Mutating a minibinder against a DUF4279 protein

The target is a DUF4279 domain-containing protein from Rossellomorea aquimaris: MNTEINVEFCIYGDELNPDEITRLLELQPSLSYRKDDFIRDNGLMKRLEGCWEINTGYAPSVDINDALSKMKEILDEKTEKILQIKRTNTFDCKMTIVIKIYNNNVPGMYFSPSTLSFIVNDLEAEMDICTYVM

The starting design is a 67-residue minibinder: MSKLKFIPENFKITVNGKDVDVESTESSDSVEYTIPGTDIKITSDKNGNRQKLTFDADDELKIVPKQ

Predicted starting complex, target first:
């Protein structure tokens, strides 16, 4: 097994309507739900807020920029509309780099100023890094 | 399951091509790592699984595992 990286971009908030975000951005999400949707069909747990997420999926990589470049291509022409949605509705945006570490192959991470500016300035998103040792 | 902590002791950090010192401050639920002379912060949960990165968009940041 090789170390895998998935990059997720999420818009979230209490009154988030995923179908409306899909329509406005003309992008199908990888995952979406509303506040209070049940987690699984067992009816025991509910989502605490709405979410619209697009992600790259897990792929073998030790360079986070492989997945970040894919995400940038997906979102590049949508940034102004995303900011409009975020500000009009008081939603939050987050970019998460998720790393599944196999055989102790921990990736190095390089963040160029253009990559950081895309996340912080163009998307006004927080950035998280999540690691899982498999 | 073994956990690999994403912490500065395990990583070499450079800012704009120069090696930097890292300072840490522990709180009740997190550890904050700062780089003097920059606005860069890494806030890690106590499990070491999730890190929030706060940064100045004008800087080049490189974080690599030691050796």
């Amino acid at each position: 097994m090789n170390t895998e990286i998935n990059v997720e971009f999420c818009i979230y908030g209490d009154e988030l309507n995923p179908d409306e975000i899909t329509r406005l951005l003309e992008l199908q999400p990888s995952l979406s739900y509303r506040k209070d949707d049940f987690i699984r069909d067992n009816g025991l747990m509910k989502r605490l807020e709405g979410c619209w997420e697009i992600n790259t999926g897990y792929a073998p990589s030790v360079d986070i920029n492989d997945a970040l470049s894919k995400m940038k291509e997906i979102l590049d022409e949508k940034t102004e509309k995303i900011l409009q949605i975020k500000r009009t509705n008081t939603f939050d945006c987050k970019m998460t780099i998720v790393i599944k570490i196999y055989n102790n192959n921990v990736p190095g991470m390089y963040f160029s100023p253009s990559t950081l500016s895309f996340i912080v300035n163009d998307l006004e998103a927080e950035m998280d890094i999540c690691t899982y040792v498999m | 399951m073994s956990k690999l902590k994403f912490i500065p002791e395990n990583f070499k950090i450079t800012v704009n091509g120069k090696d930097v010192d890292v300072e840490s401050t522990e709180s009740s639920d997190s550890v904050e790592y700062t780089i003097p002379g920059t606005d860069i912060k890494i806030t890690s949960d106590k499990n070491g699984n999730r890190q929030k990165l706060t940064f100045d968009a004008d800087d080049e940041l490189k974080i690599v595992p030691k050796q």

The site on the target includes two strand segments, Met109 to Phe111 and Glu126 to Val133, a helical stretch from Pro113 to Asn121, and a loop around Val106. The binder's strands pair with both segments through backbone hydrogen bonds. All structures and effects on binding here are computed, not measured. Each variant is built on and compared with the reference, the best design up to that point. Mutated residues always belong to the binder.

1. Problem: Loop residue Asp59 only grazes the target's Phe111, Ser112, Pro113 and Leu116. What does Asp59Tyr do? Solution: It is predicted to strengthen binding, and the variant becomes the reference. Tyrosine skims the same residues, while the binder's Phe55, Ala57 and Pro65 lose their packing against the target's Met127, Ser117 and Pro107, respectively. The contacts do not explain the gain.

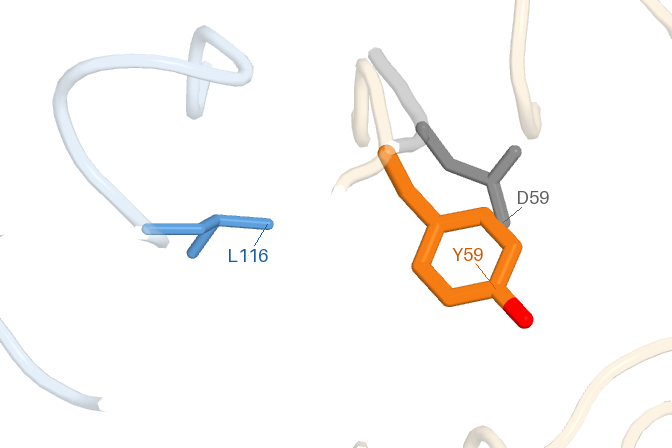
Asp59Tyr near the target's Leu116, with the old side chain gray, the new one orange and target residues blue. Here and below, any dashes link polar atoms that lie close in one sampled model; a bond that most other predictions lack is treated as absent in the text.

2. Problem: Glu60, in the same loop, hydrogen-bonds to the target's Tyr110 and rests against both it and Pro113. How does Glu60Tyr fare? Solution: Predicted affinity decreases, and the binder can no longer be placed with confidence. A bulky ring probably cannot reproduce the hydrogen bond made by the flexible carboxylate side chain.

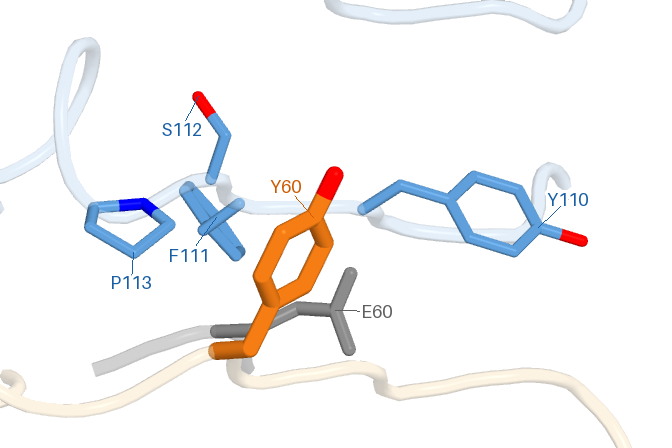
Glu60Tyr beside the target's Tyr110, Phe111, Ser112 and Pro113.

3. Problem: Loop residue Asp58 forms a hydrogen bond with Asn121 on the target's helix. What follows from Asp58Tyr? Solution: The mutation is computed to be strongly unfavorable, leaving no reliable binding geometry. Aspartate may supply a short polar link to the helix and help shape the loop, jobs for which tyrosine is poorly suited.

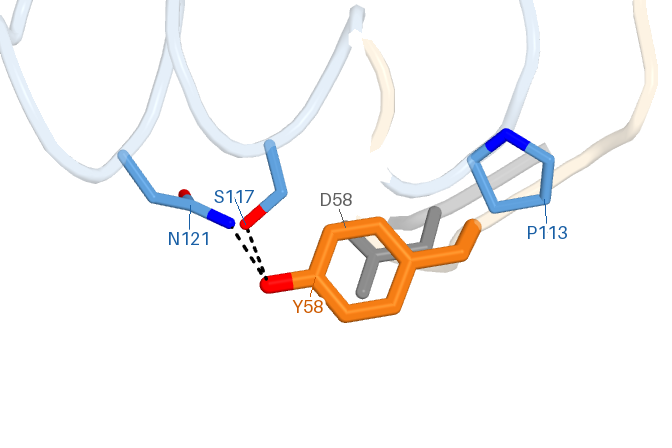
Asp58Tyr with the target's Pro113, Ser117 and Asn121.

4. Problem: On the binder's fifth strand, Arg50 forms a salt bridge with the target's Asp128, touches Cys130 and lies near the like-charged Lys94. Lys52 lies against the target's Glu126 and forms a salt bridge with it. What is the effect of Arg50His with Lys52Met? Solution: The pair is predicted to weaken binding, and the placement becomes uncertain. Histidine is mostly neutral and methionine uncharged, so losing the partners of the target's acidic residues is a likely cause, though neither mutation is tested alone.

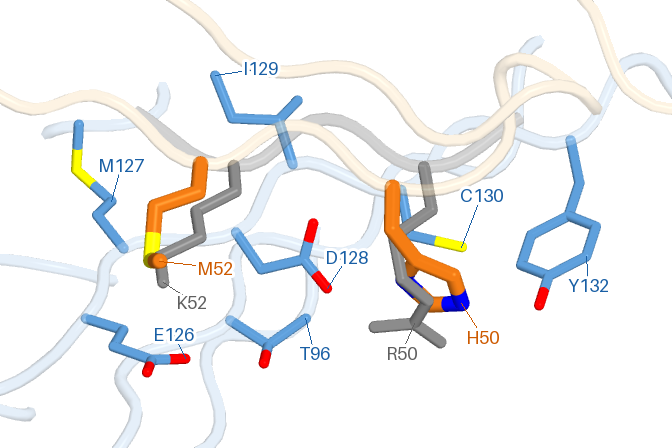
Arg50His and Lys52Met along the target strand bearing Glu126, Asp128 and Cys130.

5. Problem: Two loop residues make glancing contacts with the target, Lys3 with Val133 and Tyr59 with Phe111, Ser112, Pro113 and Leu116. Do Lys3Arg and Tyr59Phe help or hurt? Solution: Together they are computed to be unfavorable, with no dependable model of the complex. One keeps a positive charge and the other removes only a hydroxyl. The faint original contacts do not show which matters, or why.

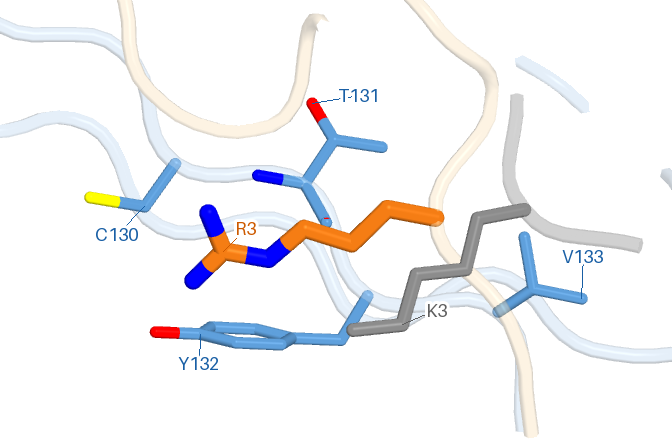
Lys3Arg near the target's Cys130 to Val133, with the variant overlaid on the earlier pose.

6. Problem: Loop residue Phe6 lies against the target's Met109, strand residue Gln51 pairs its backbone with the target's Ile129, and loop residue Phe55 covers the target's Leu116 and Val120. What happens with Phe6Met, Gln51Arg and Phe55Leu? Solution: Predicted affinity decreases sharply, and no clear docking emerges. Removing both rings may loosen the hydrophobic packing, and arginine brings a charge near a nonpolar residue, but their shares cannot be separated.

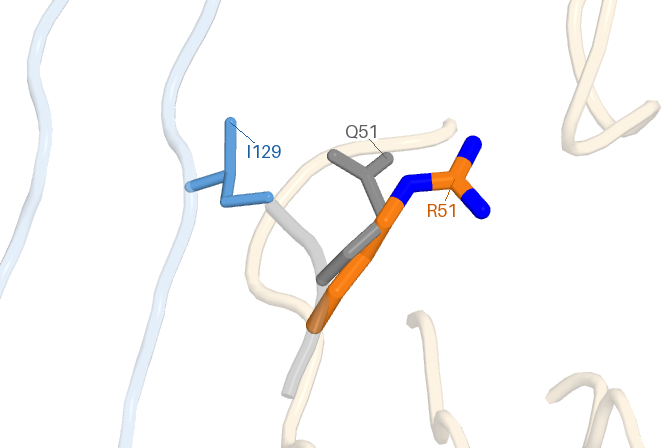
Gln51Arg beside the target's Ile129, with the variant overlaid on the earlier pose.

7. Problem: Strand residues Gln51, Leu53 and Leu61 make backbone hydrogen bonds with the target's Ile129, Met127 and Phe111, respectively, and each leucine also packs against its partner. How do Gln51Thr, Leu53Arg and Leu61Lys fare? Solution: They are predicted to weaken binding greatly, and the binder's position is unresolved. The likeliest reason is the cost of burying positive charges against a greasy surface, although the threonine could contribute.

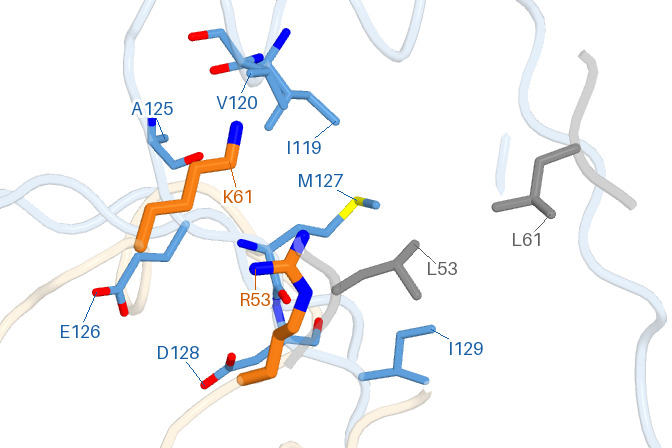
Leu53Arg and Leu61Lys near the target's Val120, Met127 and Ile129, with the variant overlaid on the earlier pose.

8. Problem: Leu53 and Leu61 sit against the target's Met127 and Phe111, and Val64, on the sixth strand, touches the target's Gly108. What do Leu53Tyr, Leu61Met and Val64Phe do? Solution: Predicted affinity decreases. The backbone pairing and packing at these positions survive, while Tyr53 also reaches the target's Ile129, Met61 its Leu116, and the binder's Ser2 its Val133. The added contacts do not explain the loss; perhaps the larger or more flexible side chains fit less comfortably.

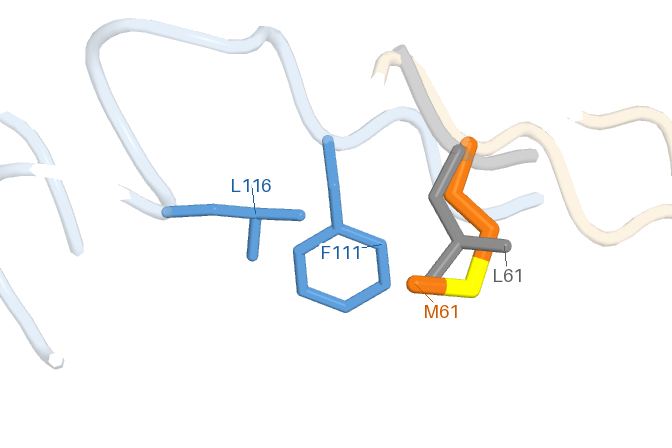
Leu61Met with the target's Phe111 and Leu116.

9. Problem: Asp45, on the fourth strand, has no lasting contact with the target. What is the effect of Asp45Asn? Solution: It is predicted to strengthen binding greatly and is carried into the new reference. Asn45 also stays clear of the target, but the binder's Phe55 regains contact with the target's Met127. Removing a charge while keeping the shape may settle the binder's own fold or ease repulsion from acidic target residues, though the contacts establish neither.

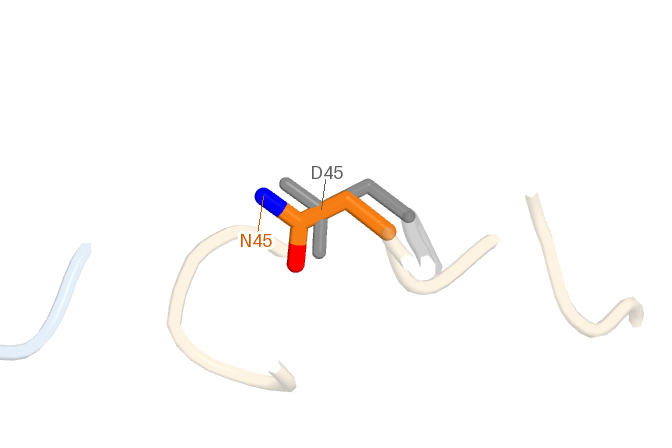
Asp45Asn, with no target residue near enough to draw.

10. Problem: In their loops, Phe6 now nestles against the target's Met109, Ile129 and Thr131, and Glu60 against its Pro113. What follows from Phe6Tyr with Glu60Ile? Solution: The combination is computed to be strongly unfavorable and yields no trustworthy pose. A hydroxyl may be unwelcome in the largely nonpolar patch around position 6, and isoleucine lacks glutamate's polar tip. Either could be responsible.

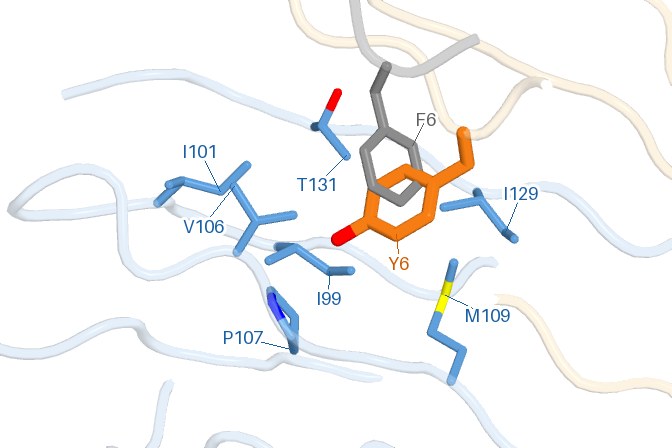
Phe6Tyr among the target's Ile101, Val106, Met109, Ile129 and Thr131, with the variant overlaid on the earlier pose.

11. Problem: Loop residue Ala57 rests on Ser117 of the target's helix. Does Ala57Ser help or hurt? Solution: The mutation is predicted to weaken binding. Serine keeps no consistent contact with the target, so in this version of the loop its hydroxyl seems to find no partner to make up for the lost packing.

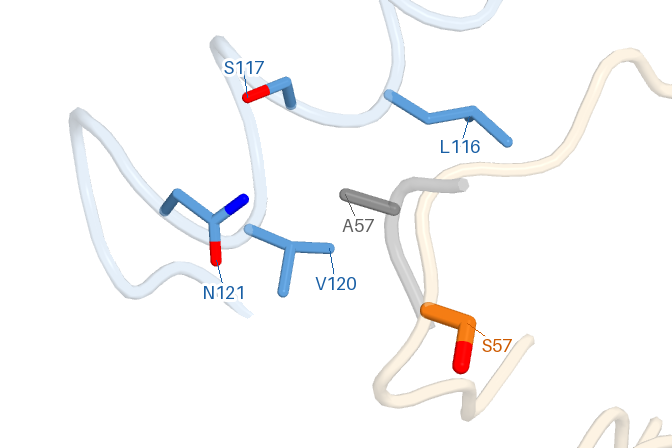
Ala57Ser facing the target's Leu116, Ser117, Val120 and Asn121.

12. Problem: Phe6 packs against the target's Met109, Ile129 and Thr131. Loop residue Asn49 pairs its backbone with Thr131, and Leu61 both pairs with and packs against the target's Phe111. How do Phe6Pro, Asn49Asp and Leu61Ile fare? Solution: Predicted affinity decreases steeply. Pro6 comes away from the target and the binder's Phe55 loses Met127, although both backbone pairings hold. The binder's Leu4, Ile7, Ile61 and Pro65 newly touch the target's Thr131, Ile129, Leu116 and Pro107, respectively. Losing the ring at position 6 is a plausible cause, but the added charge or changed branching may also count.

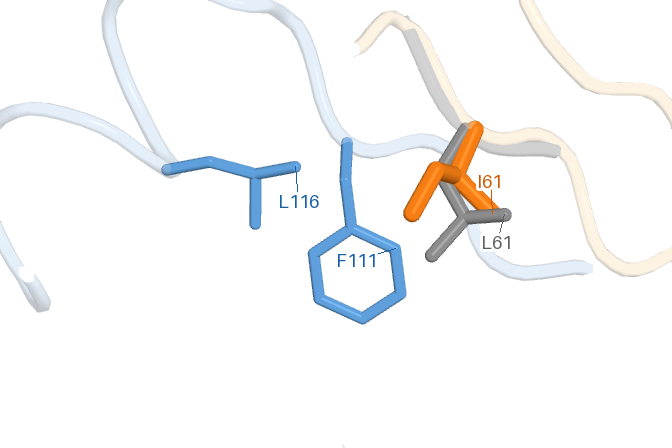
Leu61Ile with the target's Phe111 and Leu116.

13. Problem: Phe55 lies across the target's Leu116, Val120 and Met127. What does Phe55Pro do? Solution: It is computed to be strongly unfavorable. The binder shifts, Pro55 keeps Leu116 and Val120 but misses Met127, and the binder's Phe6 leaves the target's Thr131. With its present neighbors, the small, rigid proline apparently cannot cover the whole patch.

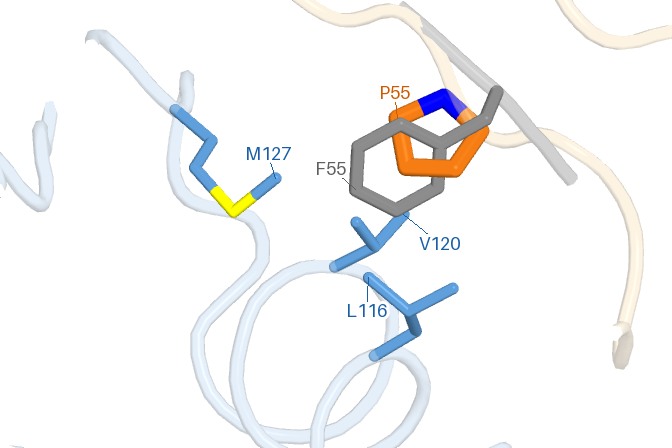
Phe55Pro against the target's Leu116, Val120 and Met127.

14. Problem: Loop residue Glu9 makes no persistent contact with the target. What happens with Glu9Pro? Solution: Predicted affinity decreases greatly, and the arrangement of the complex becomes doubtful. No lost contact at this position accounts for it. Proline restricts the backbone and lacks an amide hydrogen, so it may distort the loop that presents Phe6.

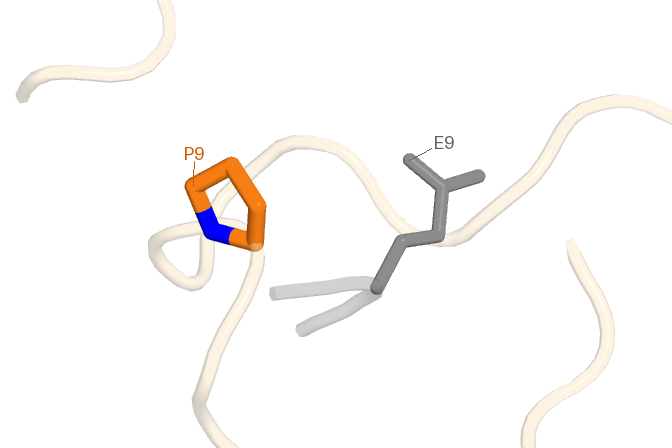
Glu9Pro in the variant overlaid on the earlier pose, with no target residue near enough to draw.

15. Problem: Among the loop residues, Ile7 has no regular target contact, Phe55 covers the target's Leu116, Val120 and Met127, and Ala57 touches its Ser117. What is the effect of Ile7Leu, Phe55Pro and Ala57Ser together? Solution: They are predicted to strengthen binding, and all three enter the reference. Pro55 now reaches the whole patch, while Ser57 packs against the target's Leu116 and Ser117 and hydrogen-bonds to its Asn121. The binder's Leu53 trades the target's Ile129 for Phe111, and Leu7 stays off the target. Phe55Pro and Ala57Ser are each computed to be unfavorable alone, so proline may shape the loop in a way that gives serine a partner. An indirect role for Leu7 cannot be excluded.

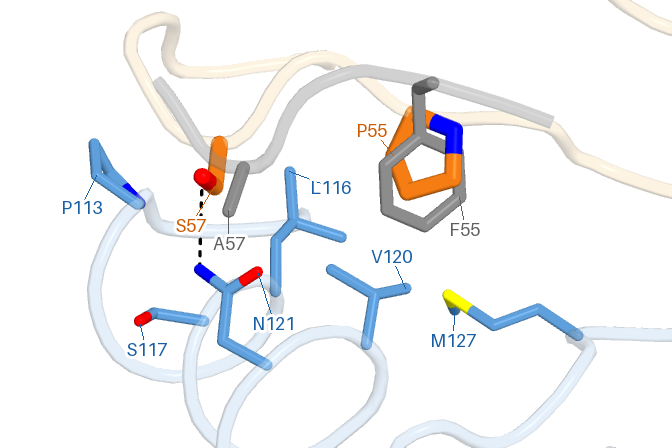
Phe55Pro and Ala57Ser with the target's Leu116, Ser117, Val120, Asn121 and Met127.

16. Problem: Leu4, in the N-terminal loop, leans on the target's Val133. How does Leu4Lys fare? Solution: It is predicted to weaken binding severely. The binder moves, and Lys4 lies against the target's Val106 instead. Valine offers nothing to a charged amine, so this position probably needs a hydrophobic side chain.

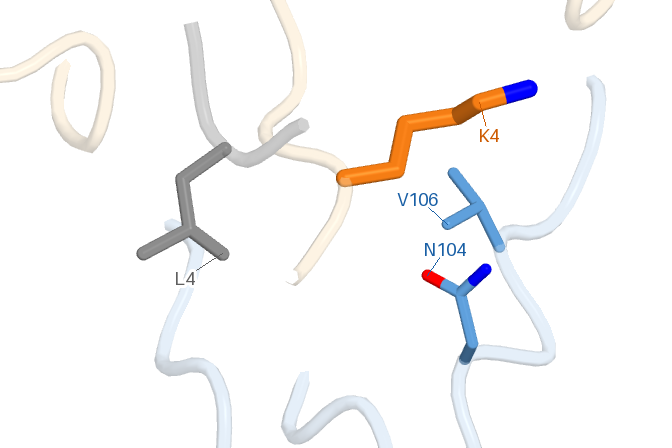
Leu4Lys near the target's Asn104 and Val106, with the old binder overlaid on the new pose.

17. Problem: Neither Lys12, on the first strand, nor loop residue Asn47 is in sustained contact with the target. What do Lys12Val and Asn47Asp do? Solution: Predicted affinity increases, and the variant becomes the reference. Neither new residue engages the target, so the contacts offer no explanation. Valine suits strands and aspartate often suits turns, which suggests a steadier binder fold, but neither can be credited alone.

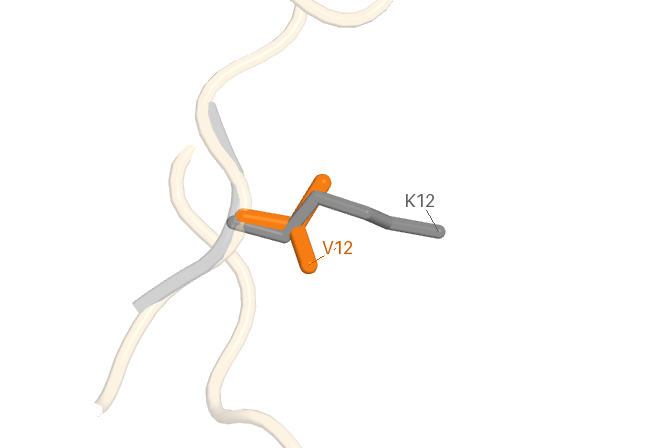
Lys12Val, with no target residue near enough to draw.

18. Problem: Leu53 packs against the target's Phe111 and Met127 and pairs with the latter's backbone. Pro55 covers the target's Leu116, Val120 and Met127, while Glu60 touches its Tyr110 and Pro113 and hydrogen-bonds to Tyr110. What follows from Leu53Met, Pro55Leu and Glu60Val? Solution: The set is computed to be strongly unfavorable, with no convincing placement of the binder. Valine cannot make glutamate's side-chain hydrogen bond, and the other mutations add flexibility, so several causes are possible.

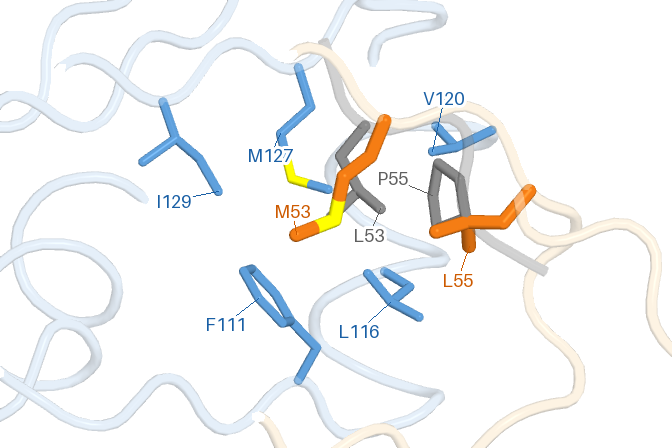
Leu53Met and Pro55Leu with the target's Phe111, Leu116, Val120, Met127 and Ile129.

The best design overall is variant 17, which carries Ile7Leu, Lys12Val, Asp45Asn, Asn47Asp, Phe55Pro, Ala57Ser and Asp59Tyr. Its interface is confidently modelled, and its predicted affinity is far above that of the start. Its sequence is: MSKLKFLPENFVITVNGKDVDVESTESSDSVEYTIPGTDIKITSNKDGNRQKLTPDSDYELKIVPKQ

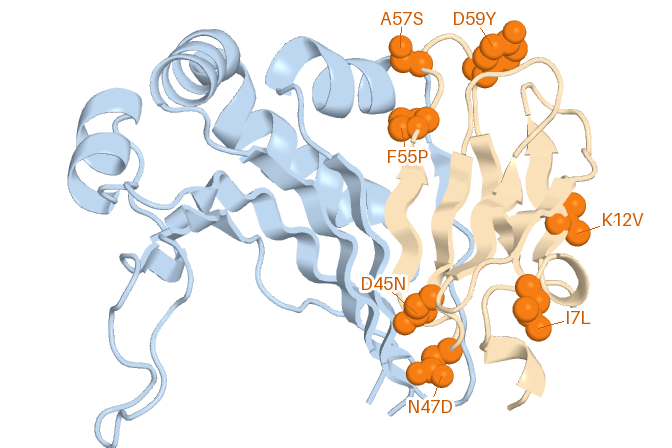
The whole final complex, with the target pale blue, the binder pale orange and side chains that differ from the start as orange spheres.

The predictions favor a binder that pairs with both target strands, using the backbones of positions 49, 51 and 53 for Thr131, Ile129 and Met127, and those of 61 and 63 for Phe111 and Met109. They favor hydrophobic side chains alongside: leucines at 53 and 61 against the target's Phe111 and Met127, and leucine at 4 against its Ile101, Val106 and Val133. Position 55 should cover the target's Leu116, Val120 and Met127, with phenylalanine or with proline accompanied by Ser57 and Leu7. Phe6 is worth keeping, although it is never mutated alone and is not among the final contacts.

Around this core, the predictions favor polar partners: Glu60 for the target's Tyr110, Ser57 for its Asn121 in the proline-bearing loop, and Lys52 for its Glu126, with Arg50 and Asp58 retained. Tyr59, Asn45 and the pair of Val12 and Asp47 are favored despite little or no target contact. They disfavor charges on the hydrophobic surfaces, tyrosine at 58 or 60, proline at 9, and either Phe55Pro or Ala57Ser on its own.